# Mutations in an antibody Fv designed against a PepSY domain-containing protein

Target, a PepSY domain-containing protein from Enterobacterales: MKKVFLITALSLGIVATANAAYISGDYPVCISENAFDRLHTAASHDDKEAVAKLMQTECLFLKEGFPIEKVVSQGWTSGVAHVKVYVKGSGEIIDVWTNSENLKSGKK

Starting Fv, with each chain numbered sequentially: VH: EVQLVESGGGLVQPGGSLRLSCAASGFTISSDDMVWVRQAPGKGLEWVAFIKYNGSLKYYADTMKGRFTISRDNSKNTLYLQMNSLRAEDTAVYYCTRDDAKNPERNVWGQGTLVTVSS VL: DIQMTQSPSSLSASVGDRVTITCSASSSVSDVYWYQQKPGKSPKPWIYRTSNLLSGVPSRFSGSGSGTDFTLTISSLQPEDFATYYCQHNDLYTLTFGQGTKVEIK

Co-folded model of the target and the binder:
């Protein structure tokens, strides 16, 4: 039997609908929950050095319109969203944590 | 059956202290952020305190800072509110509630426990 | 600190009426949450993230809005809709409730 299969699973995870979620770009994202919590704590204490270090290592701004693969969680209390984003080039899906305000939905 | 049950309310004099408990059954609180919300008789809802699922972050409404302490014991499946230096304006029904951020359909509120601060 | 102001504070309406409750934020917010509370009972989650009805919420309820202005609408008021409705916003670990809107059935 011929086992000629194209890997199409990655393309299914990227298919966007008219209501697909995306990043606003106005808020940072962090690659771990602990990093996001440390970023918030540092910012709330006006610790500019700690904020700068986190933004150089574990946190970043994603471009406006950056696609969200999945919203994993978004609680009503914390205002923190856990989302999965697709890393162009490597094909990996990574977890990031960000403000709920950073999540937008497109209606067309 | 999923429940949250508050206890520890009662009558207390101004300046006194109470410790409220919120016991969960039918689920474990170890993955949930938890809050206390209060409601004075005939008044609206007022947020009191927030605690992260692992206890690493706690936040309070400004009027409660320094007087109230939120805590959790995940091994006992219980949330706590330690209230010190109580005032007449703290008279309210105190509710606990969970944040199941993955499944908002599972969010429940307790039935409340009444705290009355009066001489 | 974002303040949430509900309008009206109370209203009376007849069965079958369309009812609109407004929630206004002092500055732009991403979403609001709505709760129904009947006398002597704890609040019930009703609408999450502006427009999503919780399971068991009748389809006559809807939520909408963005920026600073949000609404809860009941398309045809029923006797069981007698309650006080609260809107709520969160700003990273902190929560603010509106003062509530009491809906009375004539």
């Amino acid at each position: 039997m011929k086992k000629v299969f194209l890997i199409t699973a990655l393309s299914l995870g990227i298919v966007a609908t008219a209501n697909a979620a995306y990043i606003s770009g106005d808020y940072p994202v962090c690659i771990s929950e602990n990093a996001f919590d440390r970023l918030h704590t540092a910012a709330s204490h006006d610790d500019k050095e700690a904020v700068a270090k986190l933004m150089q290592t574990e946190c970043l701004f994603l471009k406006e319109g950056f696609p969200i693969e999945k919203v994993v969680s978004q609680g009503w209390t914390s205002g923190v969203a856990h989302v999965k984003v697709y890393v162009k080039g490597s094909g990996e899906i990574i977890d990031v944590w960000t403000n709920s305000e950073n999540l937008k939905s497109g209606k067309k | 059956e999923v429940q949250l049950v508050e206890s520890g309310g009662g009558l207390v004099q101004p300046g006194g202290s109470l410790r409220l408990s919120c016991a969960a059954s039918g689920f474990t609180i170890s993955s949930d952020d938890m809050v206390w919300v209060r409601q004075a008789p005939g008044k609206g809802l007022e947020w009191v305190a927030f605690i992260k699922y692992n206890g690493s972050l706690k936040y309070y409404a400004d009027t409660m800072k320094g007087r109230f302490t939120i805590s959790r014991d995940n091994s006992k499946n219980t949330l706590y509110l330690q209230m010190n230096s109580l005032r007449a304006e703290d008279t309210a029904v105190y509710y606990c509630t969970r944040d199941d951020a993955k499944n908002p359909e599972r969010n429940v509120w307790g039935q409340g426990t009444l705290v009355t601060v009066s001489s | 600190d974002i303040q949430m102001t509900q309008s009206p504070s109370s209203l009376s309406a007849s069965v079958g009426d369309r009812v609109t409750i407004t929630c206004s934020a002092s500055s732009s917010v991403s979403d609001v949450y709505w709760y129904q509370q009947k006398p002597g009972k704890s609040p019930k989650p009703w609408i999450y993230r502006t427009s999503n009805l919780l399971s068991g919420v009748p389809s006559r309820f809807s939520g909408s809005g963005s920026g600073t202005d949000f609404t809860l609408t009941i398309s045809s008021l029923q006797p069981e809709d007698f309650a006080t409705y609260y809107c709520q916003h969160n700003d990273l670990y902190t929560l603010t409730f509106g003062q509530g809107t009491k809906v009375e059935i004539k």

All structures and mutational effects described here are computational predictions, not experimental measurements.

## Light-chain Arg49Asp/Leu92Thr/Tyr93Asn

The starting Fv is the first template. Its light-chain Arg49 hydrogen-bonds to the backbone of target Gln74, and Leu92 lies against target Phe36, His40, Gly79 and Asn99. Light-chain Tyr93 hydrogen-bonds to target Asp37, contacts His40 and Val80, and pairs backbones with Ser78. Replacing all three is predicted to be highly damaging. No reliable complex forms, possibly because small polar residues cannot cover the same surface.

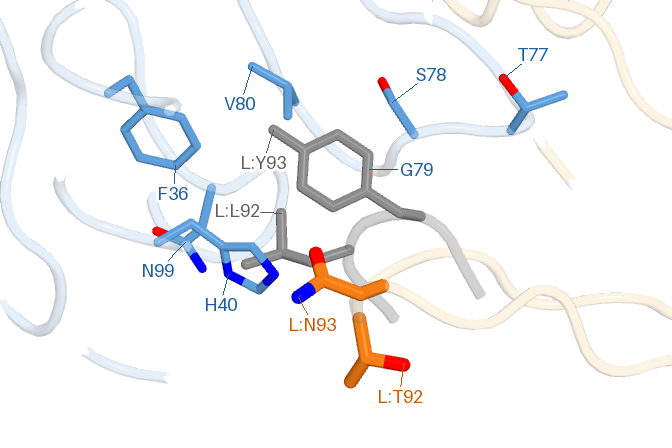
Light-chain Leu92Thr/Tyr93Asn overlaid on the template pose near target Phe36, His40 and Ser78, with old side chains gray, new ones orange and target residues blue. In every panel, a dashed line is a polar contact in that particular model; a bond that most other predictions lack is treated as absent in the text.

## Light-chain Tyr93Glu

This mutation puts an acid in place of the CDR-L3 ring that spans target Asp37, His40, Ser78 and Val80. It is predicted to be damaging. Glu93 hydrogen-bonds to target His40 but loses the other partners, and heavy-chain Tyr53 loses its bond to target Glu33. A carboxylate probably suits the neighborhood of target Asp37 poorly, and it offers less packing surface than a ring.

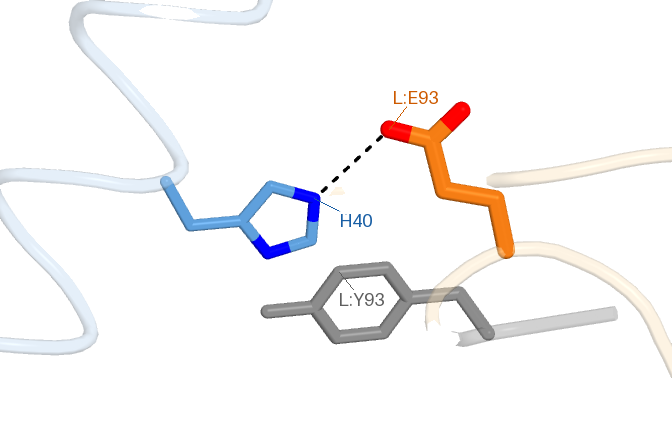
Light-chain Tyr93Glu beside target His40, with the template overlaid on the new pose.

## Light-chain Tyr93Asn

Here a short, neutral amide replaces the same tyrosine, which donates a hydrogen bond to target Asp37. The prediction is that this is highly damaging, with no dependable pose. Asparagine likely lacks the reach to bridge the target's helix and adjacent loop. This mutation alone could account for the outcome of the first variant.

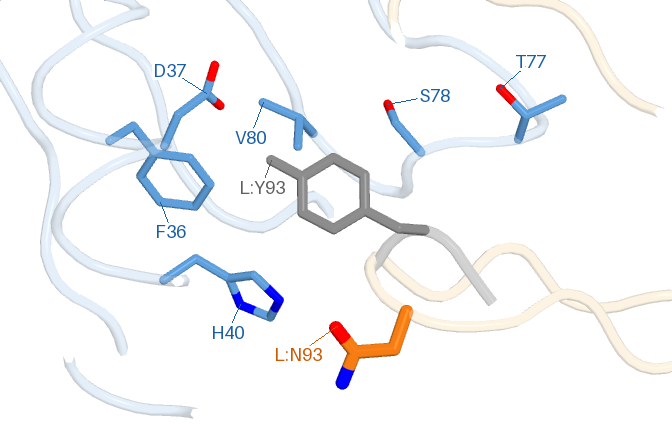
Light-chain Tyr93Asn overlaid on the template pose near target Asp37, His40 and Val80.

## Heavy-chain Asp33Ser with light-chain Leu92Ser/Tyr93Arg

Heavy-chain Asp33 only grazes target Thr77 and Ser78, whereas light-chain Leu92 and Tyr93 both rest on target His40. The combination is predicted to be highly damaging and yields no credible complex. Although arginine could in principle pair with target Asp37, that may not repay the loss of two adjacent packing residues.

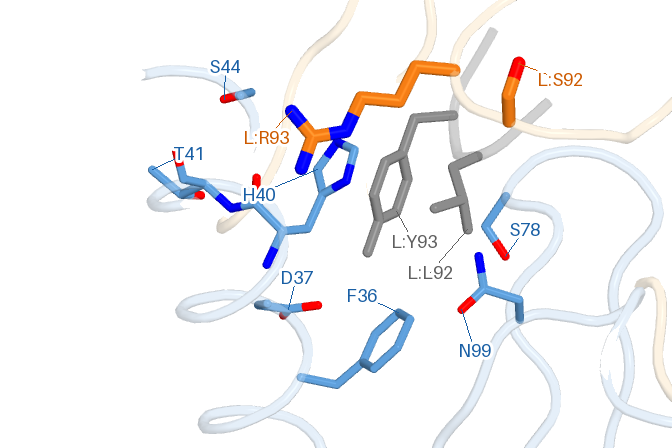
Light-chain Leu92Ser/Tyr93Arg overlaid on the template pose near target Phe36, Asp37 and His40.

## Light-chain Tyr33Leu/Tyr93Gln/Leu95Arg

Light-chain Tyr33 and Leu95 both contact target Trp76, with Leu95 also touching Thr77, while Tyr93 lies against target His40. Together the mutations are predicted to be highly damaging. The binding mode becomes uncertain. Besides the loss of Tyr93, burying a charge beside the target tryptophan is a plausible cost.

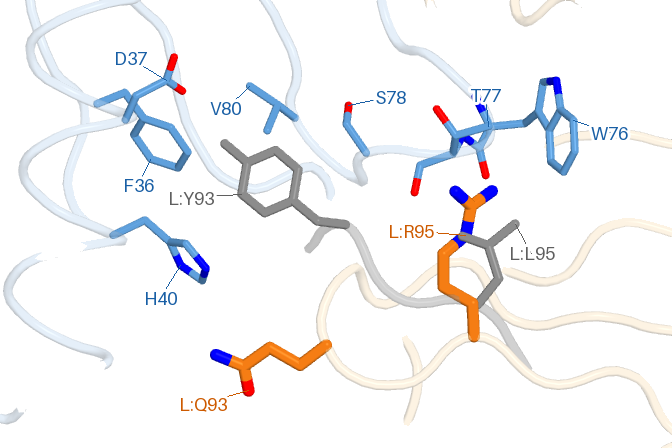
Light-chain Tyr93Gln/Leu95Arg overlaid on the template pose near target His40, Trp76 and Thr77.

## Heavy-chain Tyr53Phe with light-chain Tyr33His/Leu92Phe/Tyr93Lys

Heavy-chain Tyr53 hydrogen-bonds to target Glu33, light-chain Tyr33 contacts target Trp76, and light-chain Leu92 and Tyr93 share target His40. This variant is predicted to be highly damaging, and no pose is well supported. It removes the hydroxyls that engage both acids of the target helix, but the mutations' separate effects are unknown.

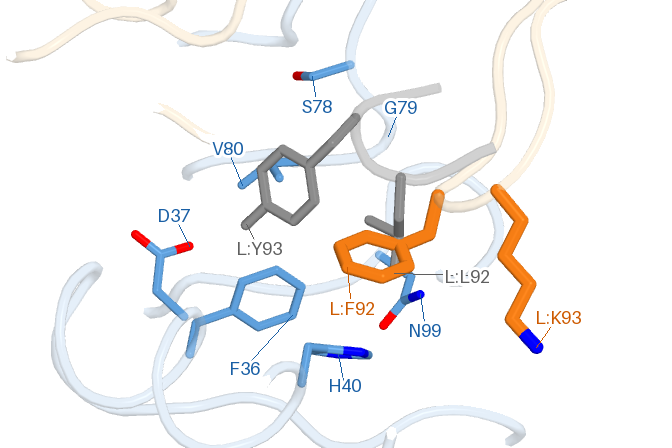
Light-chain Leu92Phe/Tyr93Lys near target Phe36, Asp37 and His40.

## Heavy-chain Tyr59Phe with light-chain Ser30Arg/Tyr33His/Arg49Thr

In the template, heavy-chain Tyr59 hydrogen-bonds to target His40. Light-chain Ser30, Tyr33 and Arg49 contact target Glu101, Trp76 and Gln74, respectively. A highly damaging effect is predicted. Arg30 gains hydrogen bonds to the backbone of target Ser100 and Leu103, but Phe59 merely touches His40 and Thr49 has no stable partner. His33 stays against target Trp76, whose other contacts rearrange. Losing the hold on target Gln74 may contribute.

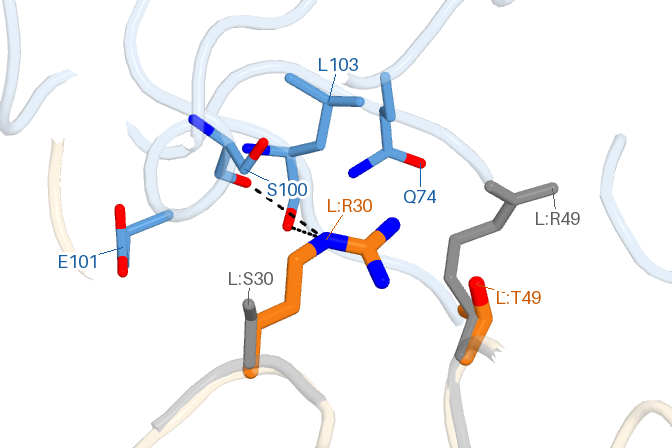
Light-chain Ser30Arg/Arg49Thr near target Gln74, Ser100, Glu101 and Leu103, with the template overlaid on the new pose.

## Heavy-chain Phe50Tyr/Leu57Val/Asp99Thr with light-chain Leu95Asn

Heavy-chain Asp99 hydrogen-bonds to the backbone of target Trp76 and Thr77 and to the Thr77 side chain. Heavy-chain Phe50 and light-chain Leu95 also contact target Thr77, and heavy-chain Leu57 touches target Asp37. The set is predicted to be highly damaging, leaving no trustworthy pose. Threonine probably cannot reproduce the carboxylate's bonds, although other contacts with this loop change simultaneously.

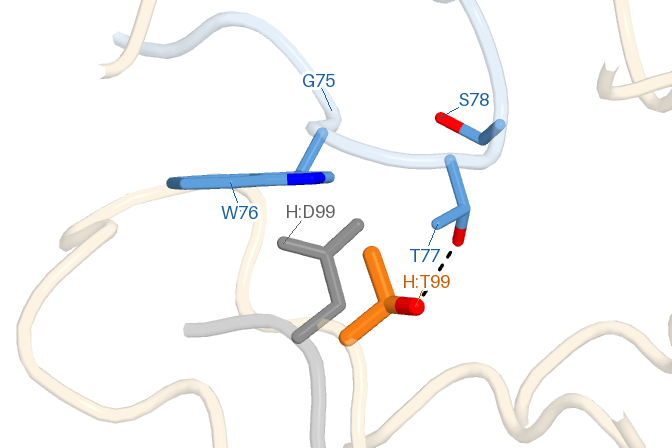
Heavy-chain Asp99Thr beside the target loop from Gly75 to Ser78.

## Heavy-chain Phe50Glu

The ring of heavy-chain Phe50, in CDR-H2, sits against target Thr77 and Ser78. Exchanging it for glutamate is predicted to be highly damaging. The complex is no longer well defined, which suggests that this site needs nonpolar bulk and accepts a buried charge poorly.

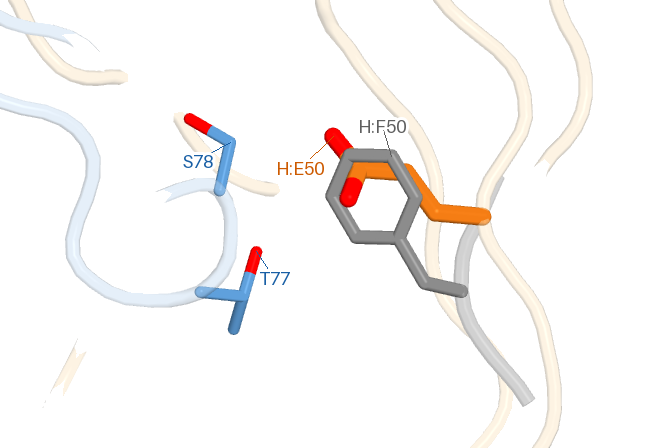
Heavy-chain Phe50Glu beside target Thr77 and Ser78.

## Heavy-chain Lys52Leu/Tyr53Trp with light-chain Ser30Ala/Leu95Arg

Heavy-chain Lys52 forms salt bridges with target Glu33 and Asp37, supported by the bond from Tyr53 to Glu33. Light-chain Ser30 touches target Glu101, and Leu95 touches target Trp76 and Thr77. These mutations are predicted to be highly damaging. No convincing pose emerges. Leucine cannot compensate the target's acids, and Arg95 may again be unfavorable.

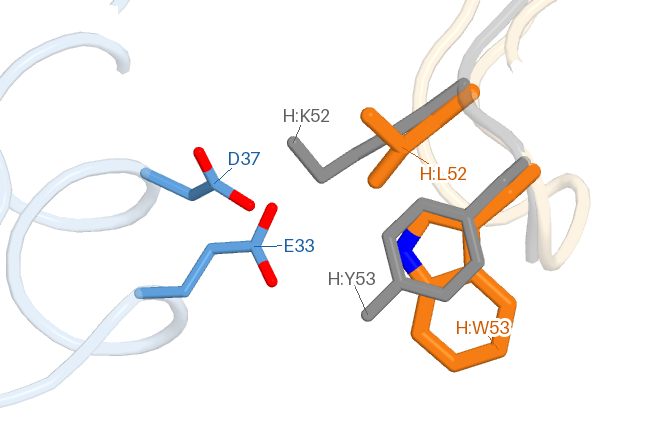
Heavy-chain Lys52Leu/Tyr53Trp overlaid on the template pose near target Glu33 and Asp37.

## Light-chain Leu92Val

Light-chain Leu92, in CDR-L3, contacts target Phe36, His40, Gly79 and Asn99. Shortening it to valine is predicted to be advantageous, and this variant becomes the template. Val92 keeps all these partners except Gly79. Light-chain Ser30 gains a bond to the backbone of target Glu101, while target Trp76 trades contacts with heavy-chain Thr97 and Arg98 for heavy-chain Asn107 and light-chain Pro45. The smaller hydrophobic residue may let the Fv settle into a better fit.

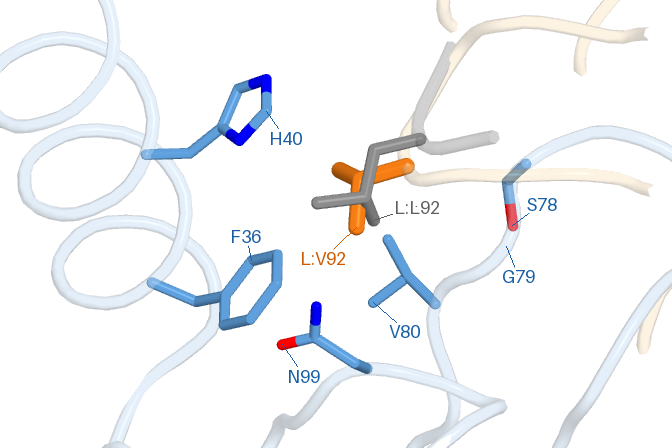
Light-chain Leu92Val near target Phe36, His40, Gly79 and Asn99.

## Heavy-chain Ala101Arg/Lys102Leu with light-chain Asp31Asn/Tyr93Ile

Heavy-chain Ala101 pairs backbones with target Gln74, and Lys102 brushes target Val72 and Ser73. Light-chain Asp31 makes marginal contact with target Glu101, while Tyr93 retains its bond to target Asp37. The variant is predicted to be highly damaging and has no reliable pose. Consistent with the earlier Tyr93 mutations, hydrophobicity alone may not replace the ring and hydroxyl.

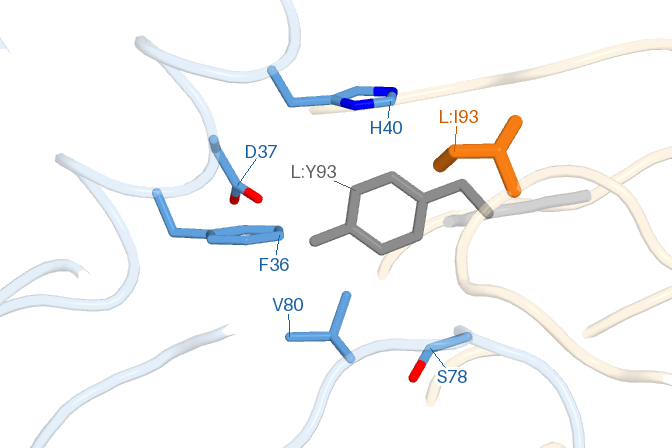
Light-chain Tyr93Ile overlaid on the template pose near target Asp37, His40 and Val80.

## Heavy-chain Pro104Asp/Asn107Tyr with light-chain Tyr33Trp

All three positions border target Trp76, heavy-chain Pro104 only loosely. Light-chain Tyr33 now also hydrogen-bonds to the backbone of target Gly75. The predicted effect is highly damaging. Tyr107 and Trp33 still contact the tryptophan, but Asp104 does not, and the Gly75 bond disappears. Light-chain contacts with target Glu101 are also lost. Two larger rings may crowd the pocket.

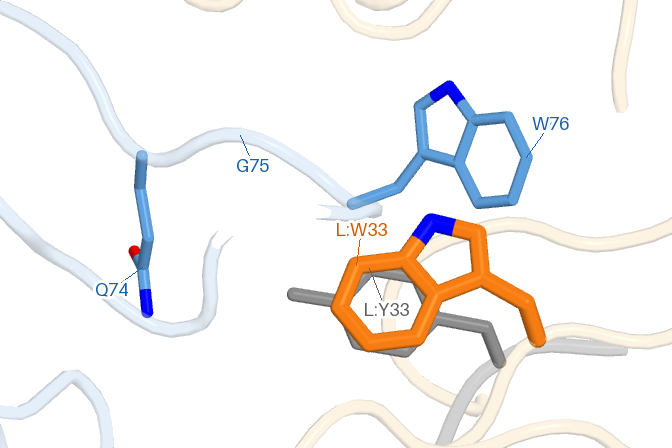
Light-chain Tyr33Trp beside target Gln74, Gly75 and Trp76.

## Heavy-chain Asn54Asp/Ala101Gly with light-chain Leu54Ala/Val92Leu

Heavy-chain Asn54 has no persistent target contact, and Ala101 lies against target Gln74. Light-chain Leu54 touches target Trp76, and Val92 touches target Phe36, His40 and Asn99. This combination is predicted to be highly damaging. Gly101 keeps the backbone bond to Gln74, but Ala54 no longer reaches Trp76. With Leu92 restored, several contacts revert to the starting arrangement. The reversal and the thinner pocket wall are both plausible causes.

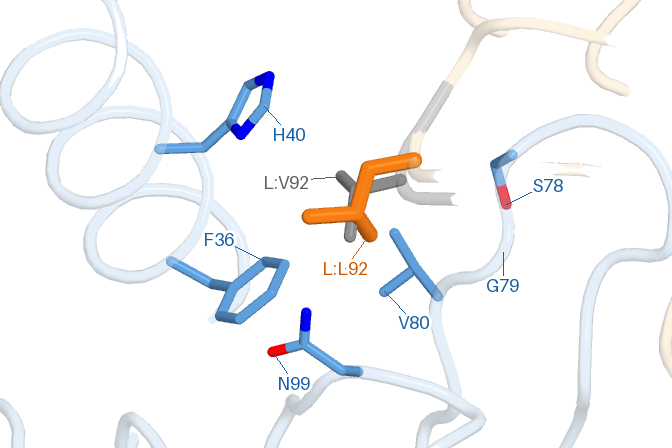
Light-chain Val92Leu near target Phe36, His40, Ser78 and Gly79.

## Heavy-chain Leu57Asn/Asn107His with light-chain Asp31Tyr/Leu95Ile

Heavy-chain Leu57 and Asn107 contact target Asp37 and Trp76, respectively. Light-chain Asp31 skims target Glu101, and Leu95 contacts target Thr77. The variant is predicted to be advantageous, and all four mutations enter the template. Tyr31 lies against target Leu103 and hydrogen-bonds to its backbone, while light-chain His89 gains a bond to target Glu101. His107 and Ile95 preserve their predecessors' contacts, Asn57 largely withdraws, and heavy-chain Tyr59 loses its bond to target His40. Extending the interface while removing an acid near Glu101 may help, although no mutation is isolated.

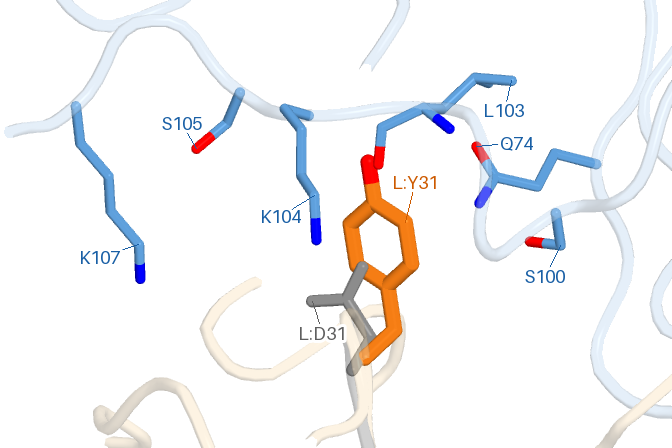
Light-chain Asp31Tyr near target Gln74, Ser100, Leu103 and Lys104.

## Heavy-chain Ala101Thr with light-chain Tyr33Ser/Arg49His

Heavy-chain Ala101 and light-chain Arg49 hydrogen-bond to the backbone of target Gln74. Light-chain Tyr33 bonds to that of target Gly75 and flanks Trp76. Changing them together is predicted to be highly damaging. Thr101 keeps its bond, but Ser33 and His49 lose theirs, and heavy-chain Val35 and Phe50 separate from target Thr77. The shorter light-chain residues probably cannot reach the loop's backbone.

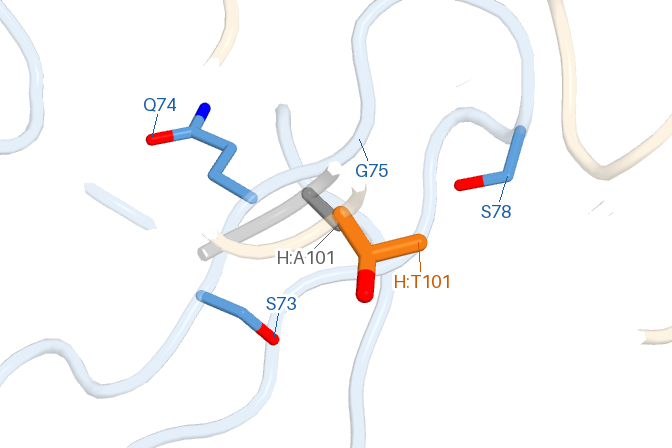
Heavy-chain Ala101Thr near target Ser73, Gln74 and Gly75.

## Heavy-chain Asn54Asp/Ala101Gly with light-chain Val29Ile

Heavy-chain Asn54 remains without a stable partner, Ala101 pairs backbones with target Gln74, and light-chain Val29 grazes target Glu101. These mutations are predicted to be advantageous and are retained. The mutated residues' contacts are essentially unchanged and do not explain the gain, though light-chain Asn90 acquires a bond to the backbone of target Gly75. The same heavy-chain pair occurred in a highly damaging variant, which suggests that its light-chain mutations were responsible there.

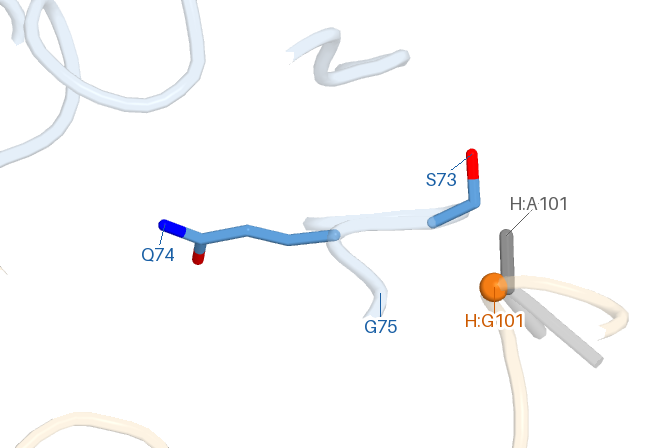
Heavy-chain Ala101Gly near target Ser73, Gln74 and Gly75.

## Final design and interface requirements

The best design combines heavy-chain Asn54Asp/Leu57Asn/Ala101Gly/Asn107His with light-chain Val29Ile/Asp31Tyr/Leu92Val/Leu95Ile. It is predicted to be far better than the starting Fv, and its interface is modelled with confidence.

Final sequence: VH: EVQLVESGGGLVQPGGSLRLSCAASGFTISSDDMVWVRQAPGKGLEWVAFIKYDGSNKYYADTMKGRFTISRDNSKNTLYLQMNSLRAEDTAVYYCTRDDGKNPERHVWGQGTLVTVSS VL: DIQMTQSPSSLSASVGDRVTITCSASSSISYVYWYQQKPGKSPKPWIYRTSNLLSGVPSRFSGSGSGTDFTLTISSLQPEDFATYYCQHNDVYTITFGQGTKVEIK

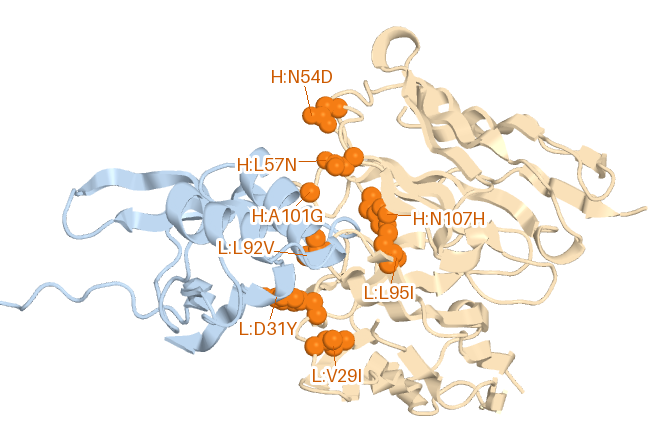
The final complex, with the target pale blue, the Fv pale orange and the mutated side chains as orange spheres.

The predictions favor a binder that encloses target Trp76 and hydrogen-bonds to the backbone of its loop. Light-chain Tyr33, Tyr35, Pro45, Tyr48 and Leu54 and heavy-chain His107 surround the tryptophan. The polar side chains of heavy-chain Asp99 and light-chain Tyr33, Arg49, Gln88 and Asn90 engage the backbone, and a small residue suffices at heavy-chain position 101. Target Thr77 is best covered by nonpolar residues such as heavy-chain Phe50 and light-chain Ile95.

Along the target helix, the predictions favor a cation and a hydrogen-bond donor, heavy-chain Lys52 and Tyr53, opposite the acidic patch of Glu33 and Asp37. They also favor compact, hydrophobic valine at light-chain position 92 and tyrosine at position 93, where every replacement occurs in a damaging variant. Light-chain Tyr31 adds contact with target Leu103 at the edge.

The clearest changes to avoid are loss of light-chain Tyr93 and an acid at heavy-chain position 50. Evidence from combined mutations also argues against charge at light-chain position 95, replacement of light-chain Tyr33 or Arg49, and removal of the salt bridges to the target helix.